The chemical problem at this site is how to cover a patch of aromatic and aliphatic side chains on a set of strands while also satisfying the lysines, amides and exposed backbone around it. The target is a T9SS type A sorting domain-containing protein from Bacteroidota, possibly just one domain of it, and the binder is an antibody Fv.

Target sequence: MANPLNQIKVFPNPATDVLNVDLGPSVSSEFTIQLISLQGSILGEWKIIGNRKQIFLPSSVTNGIYFVALRSKDHTFYHKVIITH

Starting Fv: VH: QVKLVQSGAEVKKPGASVKVSCKASGYTFTGSKYAWVRQAPGQGLEWIGEIDPGKGQPNYAQKFQGRATMTADTSTSTVYMELSSLRSEDTAVYYCARSHPDMTLLDVWGQGTTVTVSS VL: DIQMTQSPSSLSASVGDRVTITCQASQDILADANWYQQKPGKAPKLLIYYFKFYDSGVPSRFSGSGSGTDYTFTISSLQPEDIATYYCQQKEQDPTTFGGGTKVEIK

This is the structural model for those sequences.
Amino acid sequence: MANPLNQIKVFPNPATDVLNVDLGPSVSSEFTIQLISLQGSILGEWKIIGNRKQIFLPSSVTNGIYFVALRSKDHTFYHKVIITH
Amino acid sequence: QVKLVQSGAEVKKPGASVKVSCKASGYTFTGSKYAWVRQAPGQGLEWIGEIDPGKGQPNYAQKFQGRATMTADTSTSTVYMELSSLRSEDTAVYYCARSHPDMTLLDVWGQGTTVTVSS
Amino acid sequence: DIQMTQSPSSLSASVGDRVTITCQASQDILADANWYQQKPGKAPKLLIYYFKFYDSGVPSRFSGSGSGTDYTFTISSLQPEDIATYYCQQKEQDPTTFGGGTKVEIK
């Protein structure tokens, strides 16, 4: 399978307290979603089955630049997100 | 899997136009944007513009505004870039590349099309 | 437009050497720096995006770091197959712009 994660959408961006992850059509596997600080610390982890997931951001997440890591069996893909409260 | 195949080399005279094609095969033609980047002999990479085939709205670098025209044909999964009023400085390899619509990376590149502009 | 100033323009190093390439943006690009490798006669290939994340299949000897306006690309142990020109790119602001390139050779 081609890398389907390069079709992902993460919104809103900037975000405040909620992130939506849309993997697009034709996703056939489970994905793990991680919220990662600019320095590489994992701040939260979720599983997604299907095409969409809504993530409520942990209270420990402050304003700044973060990355959403989308991990499947064969691929990991990163999407930048800016969080402002 | 995803592959971009470009049209063949072109030799043109100054003042002419050239139209380069880029056919996408594999997954998701309309789920991506497609960029055009050129490279003059011995020089670096220069972004010309991009098109979103789903929206049909190109975005050009200011240097190429008025000379570059980008179009897409969803029925053939092909994007086109036409450059008019050619000059010798337009001699370059022209690449198409796939870009994620929300993200800023060119992850699949065509093989390049050499355009030579000479009198 | 955001200018990307890449240095050095060329370098020569021995196999096994650590190689460092820098890009400076004319304004903050919010970690949105990408790195490409172009081998002679070939199209560019994406190596690193968002300054430090690898595209699929990229060897671990390639790494990136940076913040704000200053970004660094490193090859920890140069190999013969790493002979190429390397380009940084910003995409935080349209139009995307590239650095001038760094030609890496083996001495």
């Amino acid at each position: 399978m081609a890398n389907p994660l390069n079709q992902i959408k993460v919104f809103p961006n900037p975000a405040t307290d909620v992130l939506n992850v849309d993997l697009g059509p034709s996703v056939s596997s489970e994905f793990t979603i991680q919220l990662i600080s600019l320095q590489g610390s994992i701040l939260g982890e979720w599983k997604i089955i299907g095409n969409r997931k809504q993530i409520f951001l942990p209270s420990s997440v402050t304003n700044g630049i973060y990355f959403v890591a989308l991990r499947s069996k064969d691929h990991t893909f990163y999407h930048k997100v800016i969080i402002t409260h | 899997q995803v592959k971009l195949v470009q049209s063949g080399a072109e030799v043109k005279k100054p003042g002419a136009s050239v139209k380069v094609s880029c056919k996408a095969s594999g997954y998701t033609f309309t789920g991506s944007k497609y960029a055009w980047v050129r490279q003059a002999p011995g020089q670096g990479l220069e972004w010309i513009g991009e098109i979103d085939p789903g929206k049909g709205q190109p975005n050009y670098a200011q240097k190429f505004q008025g000379r570059a025209t980008m179009t897409a044909d969803t029925s053939t999964s092909t994007v086109y870039m036409e450059l008019s009023s050619l000059r010798s400085e337009d001699t370059a390899v022209y690449y198409c590349a796939r870009s994620h619509p929300d993200m800023t990376l060119l992850d699949v590149w065509g093989q390049g099309t050499t355009v030579t502009v000479s009198s | 437009d955001i200018q990307m100033t890449q240095s050095p323009s060329s370098l020569s190093a021995s196999v096994g050497d650590r190689v460092t390439i820098t890009c400076q943006a004319s304004q903050d690009i919010l970690a949105d720096a990408n790195w490409y490798q172009q081998k002679p006669g070939k199209a560019p290939k994406l190596l690193i995006y968002y300054f430090k994340f690898y595209d699929s299949g990229v060897p671990s000897r390639f790494s990136g770091s940076g913040s704000g306006t200053d970004y660094t690309f490193t090859i920890s142990s140069l190999q013969p197959e790493d002979i190429a020109t390397y380009y940084c790119q910003q995409k935080e602001q349209d139009p995307t712009t590239f650095g001038g390139g760094t030609k890496v050779e083996i001495k």

All structures and binding effects here are computed rather than measured, so they may not hold in an experiment. Numbering is sequential along each chain. Binder residues are marked VH or VL, and unmarked residues belong to the target. Each candidate is compared with the parent sequence, meaning the best design up to that point.

## Candidate 1: VH H100Y/VL K52S

Carrying VH H100Y/VL K52S, the Fv is predicted to bind far worse than the parent sequence, so both are dropped. In the parent, VH His100 hydrogen-bonds to the target backbone at Asn6 and Ile8, and VL Lys52 does so at Leu38. The candidate cannot be placed reliably on the target, and either replacement could be responsible.

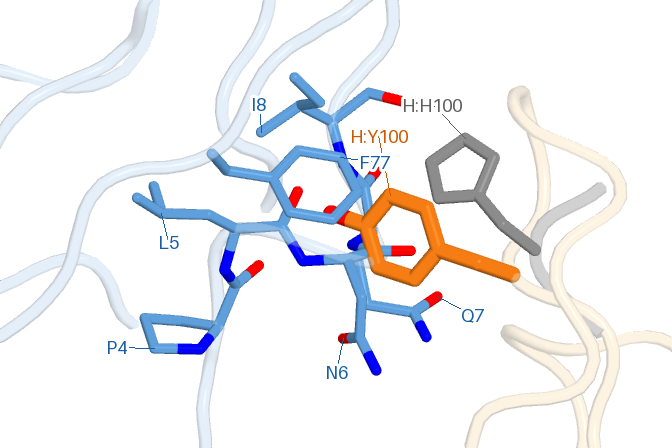
VH H100Y laid onto the parent's pose near Asn6, Ile8 and Phe77, with the old side chain gray, the new one orange and target residues blue. Each close-up shows one of several predicted models, with close polar atoms joined by dashes; the discussion ignores those that don't recur across predictions.

## Candidate 2: VH L105Q

The Fv is modified through VH L105Q, and its computed affinity holds steady. The leucine rests against the target's Phe77, whereas glutamine finds no lasting partner. That hydrophobic contact seems dispensable in this sequence, but with nothing gained, leucine stays.

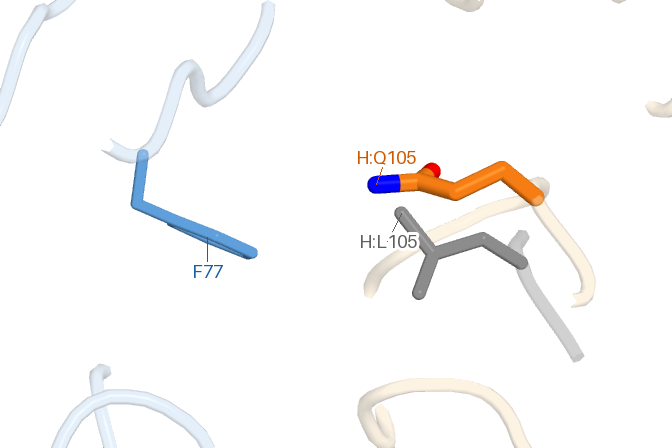
VH L105Q beside the target's Phe77.

## Candidate 3: VL Y49S

VL Y49S is expected to strongly disfavor complex formation and is discarded. This framework tyrosine lies against the target's Tyr78 and hydrogen-bonds to its backbone. With serine, no dependable binding geometry emerges. It keeps a hydroxyl, but probably lacks both the reach and the surface that the ring provides.

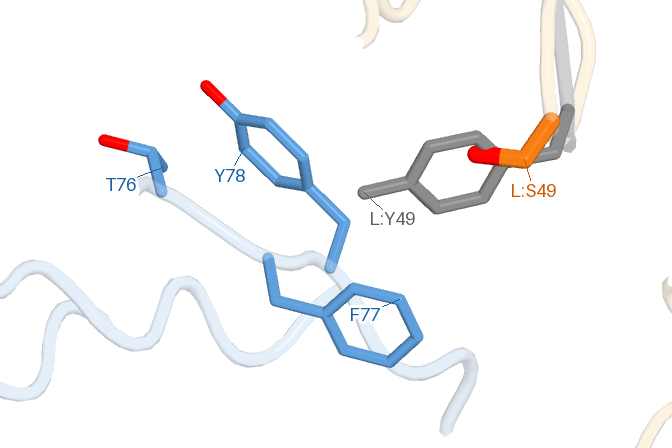
VL Y49S overlaid on the parent's pose, with Thr76, Phe77 and Tyr78.

## Candidate 4: VH S32A

With VH S32A, the Fv is modelled to bind like the parent sequence, which is retained. Neither side chain engages the target steadily from this CDR-H1 position, so the hydroxyl appears to contribute little here. Elsewhere, VH Met103 loses contact with His79 at no evident cost.

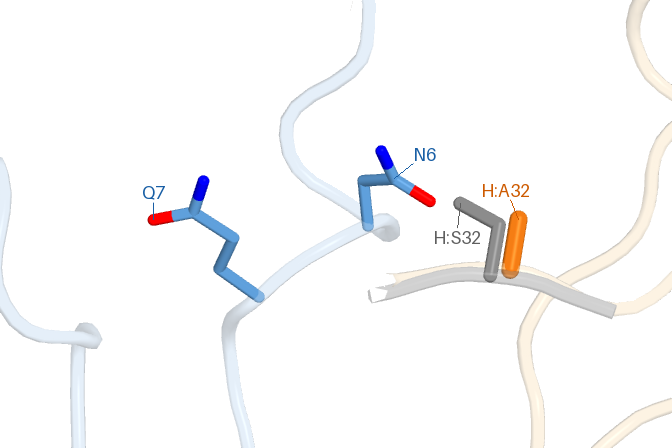
VH S32A near the target's Asn6 and Gln7.

## Candidate 5: VH S32T/R98Q

Here the change is VH S32T/R98Q, and predicted affinity stays about level. VH Thr32 gains contact with Gln7. In CDR-H3, arginine's contact with Asn6 gives way to a glutamine that only grazes Gln7, and VH Met103 again leaves His79. Gains and losses may cancel, and neither replacement is kept.

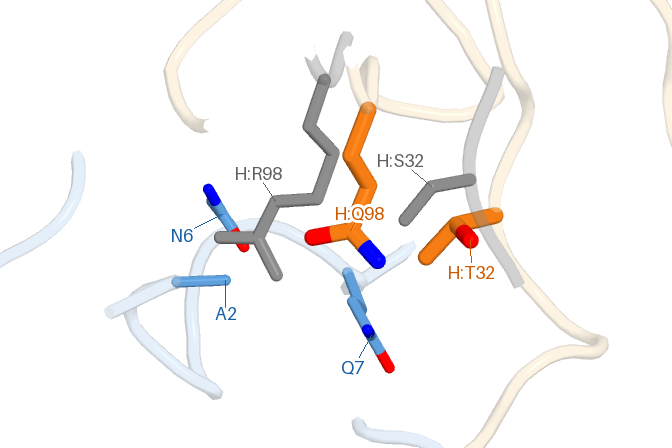
VH S32T/R98Q with the target's Ala2, Asn6 and Gln7.

## Candidate 6: VH S32R/VL Y50I

VH S32R/VL Y50I is predicted to weigh heavily against complex formation, so the parent stands. VH Ser32 has no steady partner, but VL Tyr50 in CDR-L2 nestles among Phe67, Tyr78, His79 and Lys80. The candidate yields no trustworthy pose. Losing that broad ring is a plausible cause, although the bulky, charged arginine could also contribute.

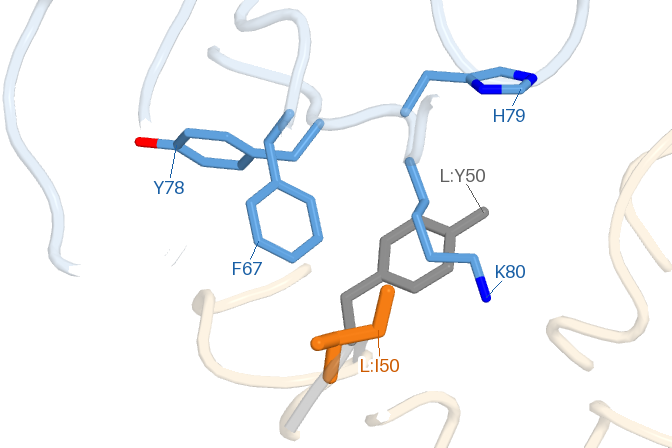
VL Y50I superimposed on the parent's pose, among Phe67, Tyr78, His79 and Lys80.

## Candidate 7: VH M103Q

Carrying VH M103Q, the Fv is predicted to bind better, and it becomes the parent sequence. Methionine in CDR-H3 leans on Phe77 and His79, while glutamine just brushes His79. However, VH Pro101 now meets Gln7 and Lys9, and the VH Thr28 backbone hydrogen-bonds to Gln7. The benefit may be indirect, coming from how the VH loops settle against this polar stretch.

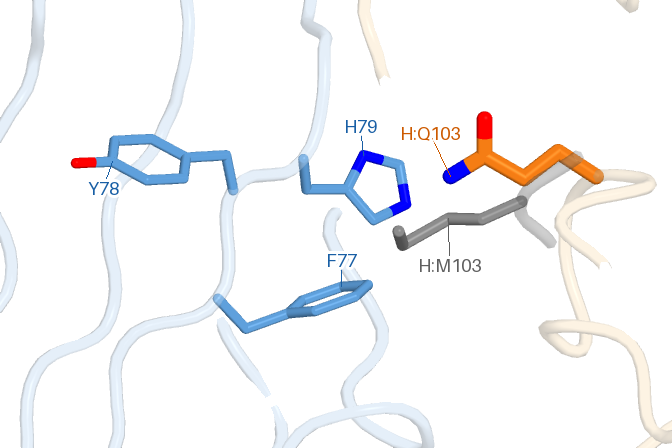
VH M103Q with the target's Phe77, Tyr78 and His79.

## Candidate 8: VL A31V

The replacement is VL A31V, and modelled affinity is essentially unchanged. Alanine in CDR-L1 sits at the fringe of Leu38 and Phe67, and the larger valine makes fuller contact with Leu38. That small hydrophobic addition is apparently not enough to matter, and the parent keeps alanine.

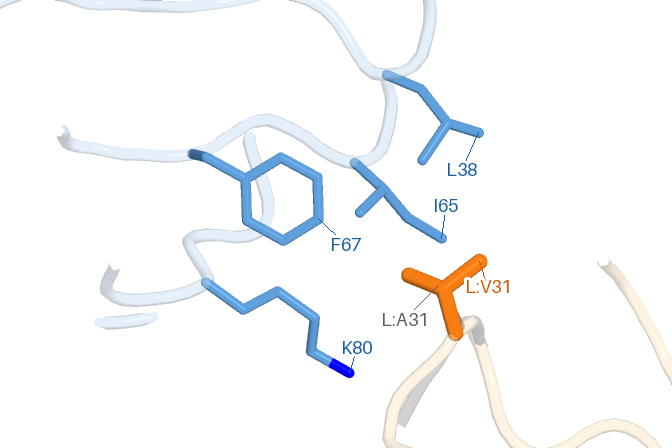
VL A31V near the target's Leu38, Ile65 and Phe67.

## Candidate 9: VL D32N

VL D32N is expected to disfavor complex formation and is not adopted. The CDR-L1 aspartate forms a salt bridge with Lys80. Asparagine still touches and hydrogen-bonds to that lysine, and VH Gln103 gains contact with His79. Since aspartate and asparagine are nearly the same size, the loss points to the value of the negative charge.

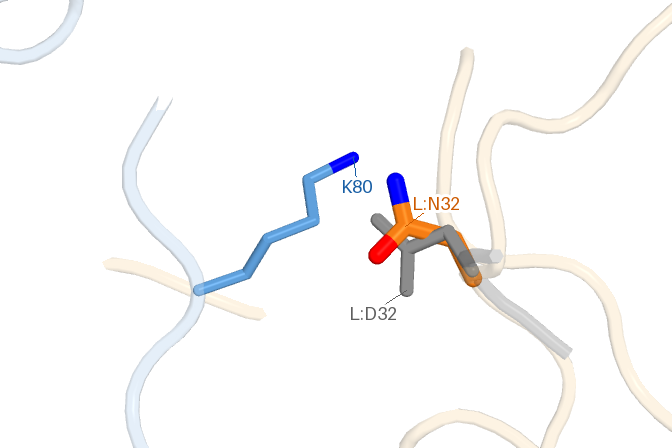
VL D32N beside the target's Lys80.

## Candidate 10: VL F53Q

With VL F53Q, computed binding is far weaker than that of the parent sequence, so phenylalanine stays. Its ring, in CDR-L2, sits against Phe67 and Tyr78, while the glutamine variant has no convincing placement. A flexible, polar amide is probably a poor substitute within this aromatic cluster.

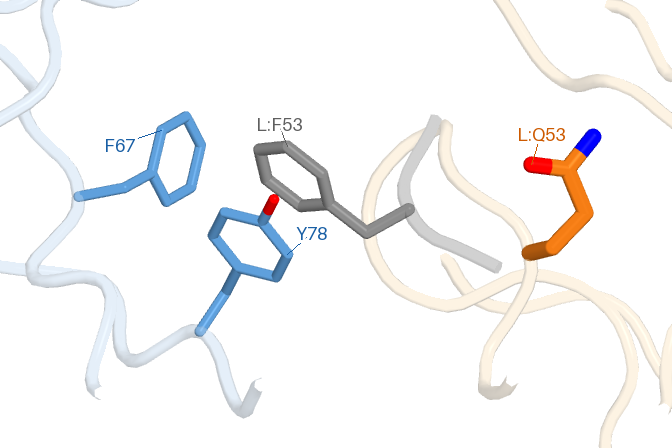
VL F53Q laid onto the parent's pose, beside Phe67 and Tyr78.

## Candidate 11: VL L30V

CDR-L1 is altered through VL L30V, and predicted affinity holds steady, leaving the parent in place. Valine preserves both leucine's contact with Ile65 and its backbone hydrogen bond to Lys80. A shorter aliphatic group seems sufficient, and a main-chain bond need not depend on the side chain.

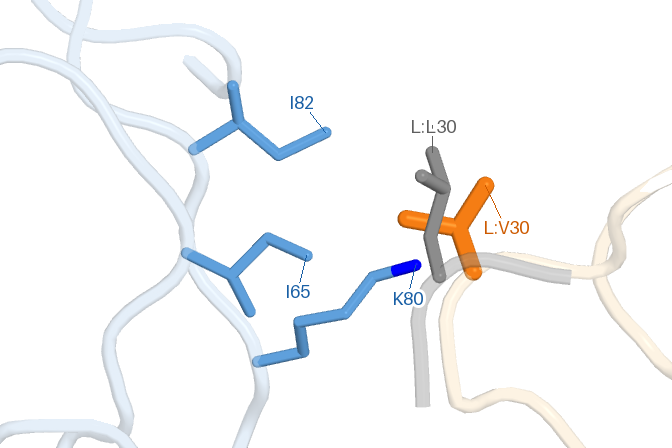
VL L30V with the target's Ile65, Lys80 and Ile82.

## Candidate 12: VL A33L/E92N

VL A33L/E92N is predicted to favor complex formation, and both replacements join the parent sequence. VL position 33 makes no lasting target contact before or after. In CDR-L3, glutamate's salt bridge to Lys80 is exchanged for a glancing touch from asparagine. These contacts do not explain the gain. Leucine might support CDR-L1 from within, but neither replacement is tested alone.

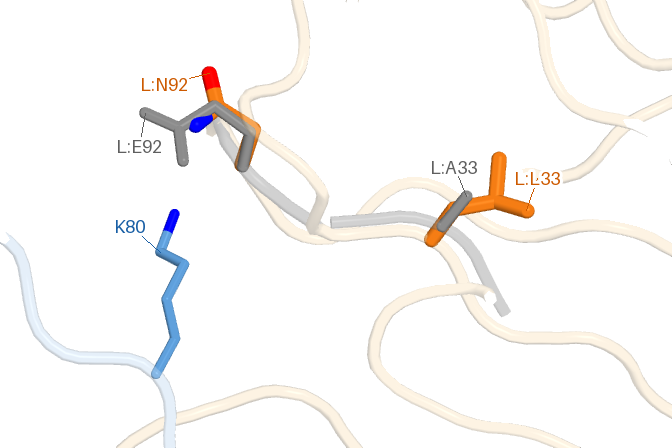
VL A33L/E92N with the target's Lys80.

## Candidate 13: VH H100V/VL A31V

Carrying VH H100V/VL A31V, the Fv is expected to bind worse, and the pair is set aside. VH Val100 still touches Asn6, but lacks histidine's contact with Phe77 and its hydrogen bonds to the Asn6 and Ile8 backbone. VH Pro101 also loses Lys9, while VH Gln103 gains Phe77 and His79, and VL Val31 reaches Leu38. VL A31V alone is neutral in an earlier parent, which makes losing histidine the likelier cause.

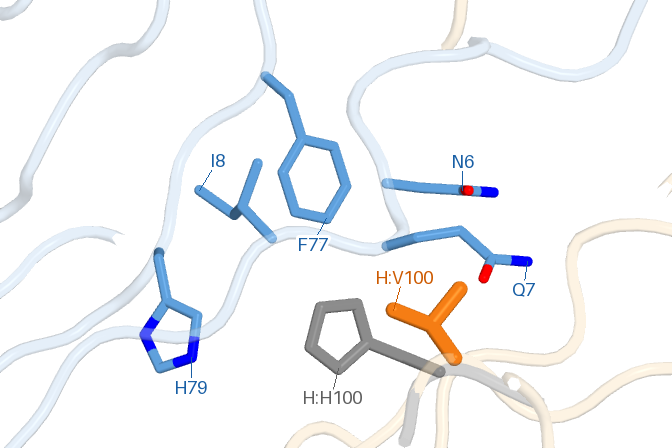
VH H100V near the target's Asn6, Ile8 and Phe77.

## Candidate 14: VH D102T/VL F53M

The Fv now takes VH D102T/VL F53M, and its modelled affinity falls sharply, so neither is kept. VH Asp102 hydrogen-bonds to His79 and VL Phe53 contacts Phe67 and Tyr78, but neither new residue holds the target. The pose moves, bringing VL Phe51 onto Phe67 and VL Lys52 onto Tyr78 while VH loses contacts at Gln7 and Ile8. This fits a need for the VL ring, though the aspartate's share cannot be separated.

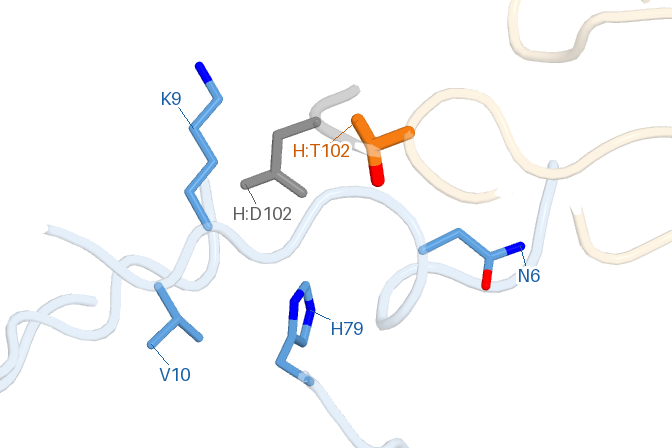
VH D102T with the target's Lys9, Val10 and His79.

## Candidate 15: VL K52M

VL K52M is computed to disfavor complex formation, and lysine remains. Methionine trades the hydrogen bond to the Leu38 backbone for nonpolar contact with Leu38 and Phe67. The Fv shifts, and although VH Gln103 gains a bond to the Tyr78 backbone, VH Ser32 and VH His100 lose theirs along Asn6 to Ile8. Extra local packing seems to cost alignment across the interface.

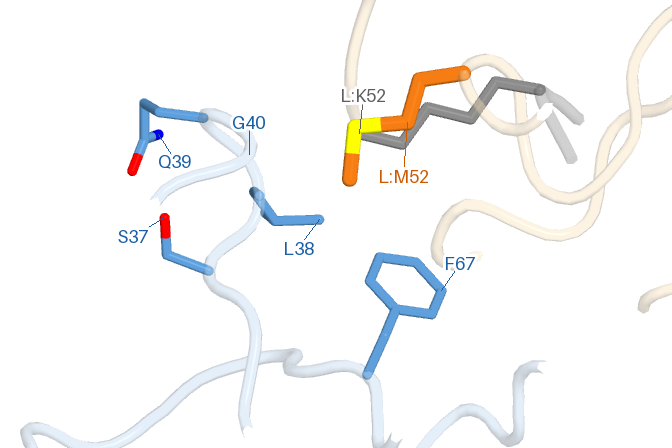
VL K52M near the target's Leu38, Gln39 and Phe67.

## Candidate 16: VH L105Q

With VH L105Q in the current parent sequence, the Fv is predicted to bind far worse, so leucine is retained. Glutamine gives up Phe77 and only skims Leu5. In the shifted pose, VH His100 loses Phe77 and its bond to Asn6 and engages Leu5, while VH Ser32 moves from Gln7 to Asn6. The same replacement is neutral in candidate 2, perhaps because that sequence still has VH Met103 to cover Phe77.

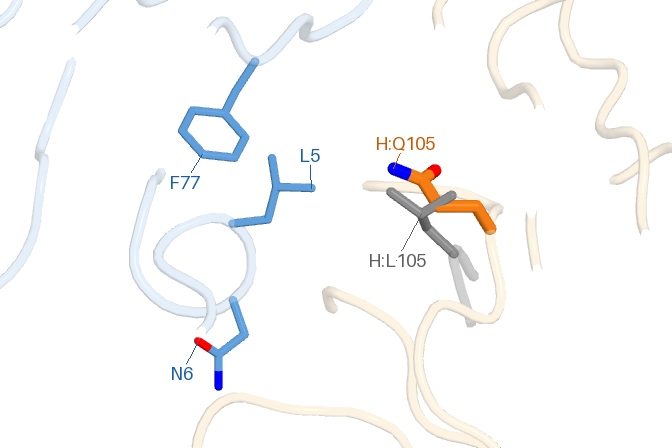
VH L105Q with the target's Leu5, Asn6 and Phe77.

## Candidate 17: VH G31D/VL A31V

The modification is VH G31D/VL A31V, and expected affinity stays about the same, so the parent is unchanged. VH Gly31 lightly touches Gln7, and aspartate adds only a marginal approach to Pro25, with no salt bridge. In VL, valine again meets Leu38 where alanine grazes Phe67.

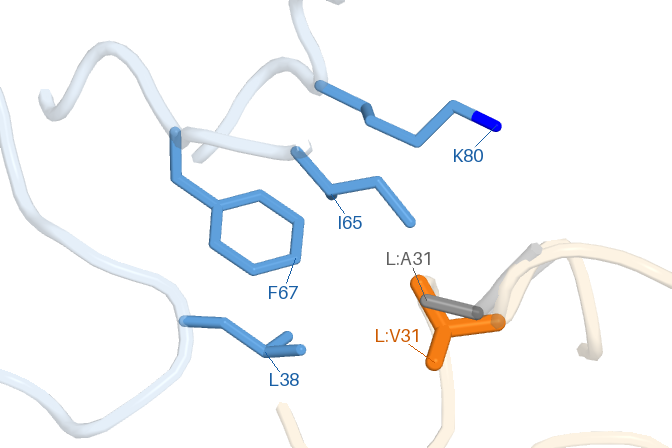
VL A31V among the target's Leu38, Ile65, Phe67 and Lys80.

## Candidate 18: VH Y34I/VL A31V

VH Y34I/VL A31V is predicted to favor complex formation, and both are carried forward. Neither residue at VH position 34 steadily contacts the target, though nearby VH Thr28 gains contact with Pro25. VL Val31 brushes Leu38, Ile65 and Lys80 as well as Phe67. Valine's earlier neutral results suggest that isoleucine adjusts CDR-H1, but the gain may require both replacements.

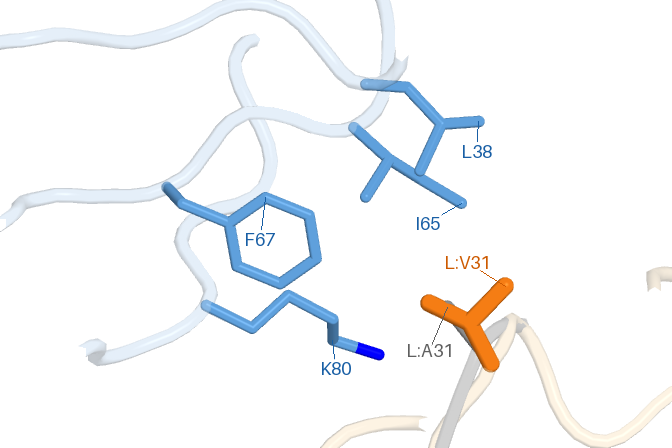
VL A31V shown with the target's Leu38, Ile65, Phe67 and Lys80.

## The resulting design and its lessons

The best design overall is candidate 18, which carries VH Y34I/M103Q and VL A31V/A33L/E92N. It is predicted to bind far better than the starting Fv, with moderate confidence in the modelled interface.

Final Fv: VH: QVKLVQSGAEVKKPGASVKVSCKASGYTFTGSKIAWVRQAPGQGLEWIGEIDPGKGQPNYAQKFQGRATMTADTSTSTVYMELSSLRSEDTAVYYCARSHPDQTLLDVWGQGTTVTVSS VL: DIQMTQSPSSLSASVGDRVTITCQASQDILVDLNWYQQKPGKAPKLLIYYFKFYDSGVPSRFSGSGSGTDYTFTISSLQPEDIATYYCQQKNQDPTTFGGGTKVEIK

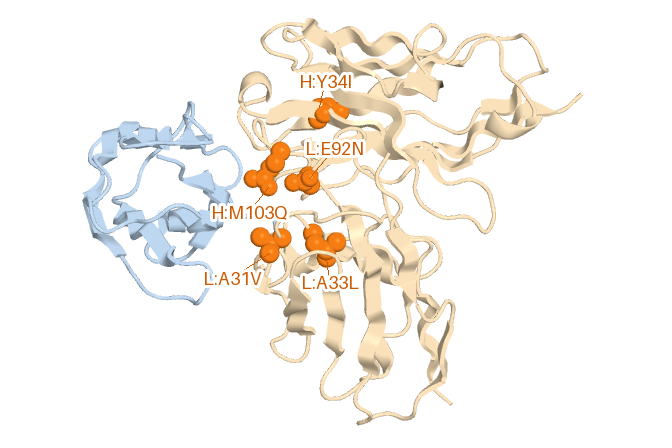
The whole final complex, with the target pale blue, the binder pale orange and side chains that differ from the start as orange spheres.

The predictions favor aromatic rings at VL positions 49, 50 and 53, over the target surface around Phe67 and Tyr78, with single replacements supporting 49 and 53. Beside them, they favor a negative charge at VL Asp32 for Lys80, and a hydrogen-bond donor at VL Lys52 for the Leu38 backbone. Either leucine or valine serves at VL position 30, and the salt bridge from VL position 92 can be spared, at least alongside VL Leu33.

In VH, the favored arrangement has His100 bonding to the target backbone at Asn6 and Ile8, with VH Pro101 and VH Asp102 engaging the neighboring residues. Phe77 calls for hydrophobic VH Leu105 once VH position 103 is glutamine. The predicted gains all come with new side chains that touch the target little or not at all, so peripheral and loop-supporting positions are worth exploring. Avoid removing the central rings, trading hydrogen bonds to the target backbone for nonpolar contact, or assuming that a replacement tolerated in one parent sequence is safe in the next.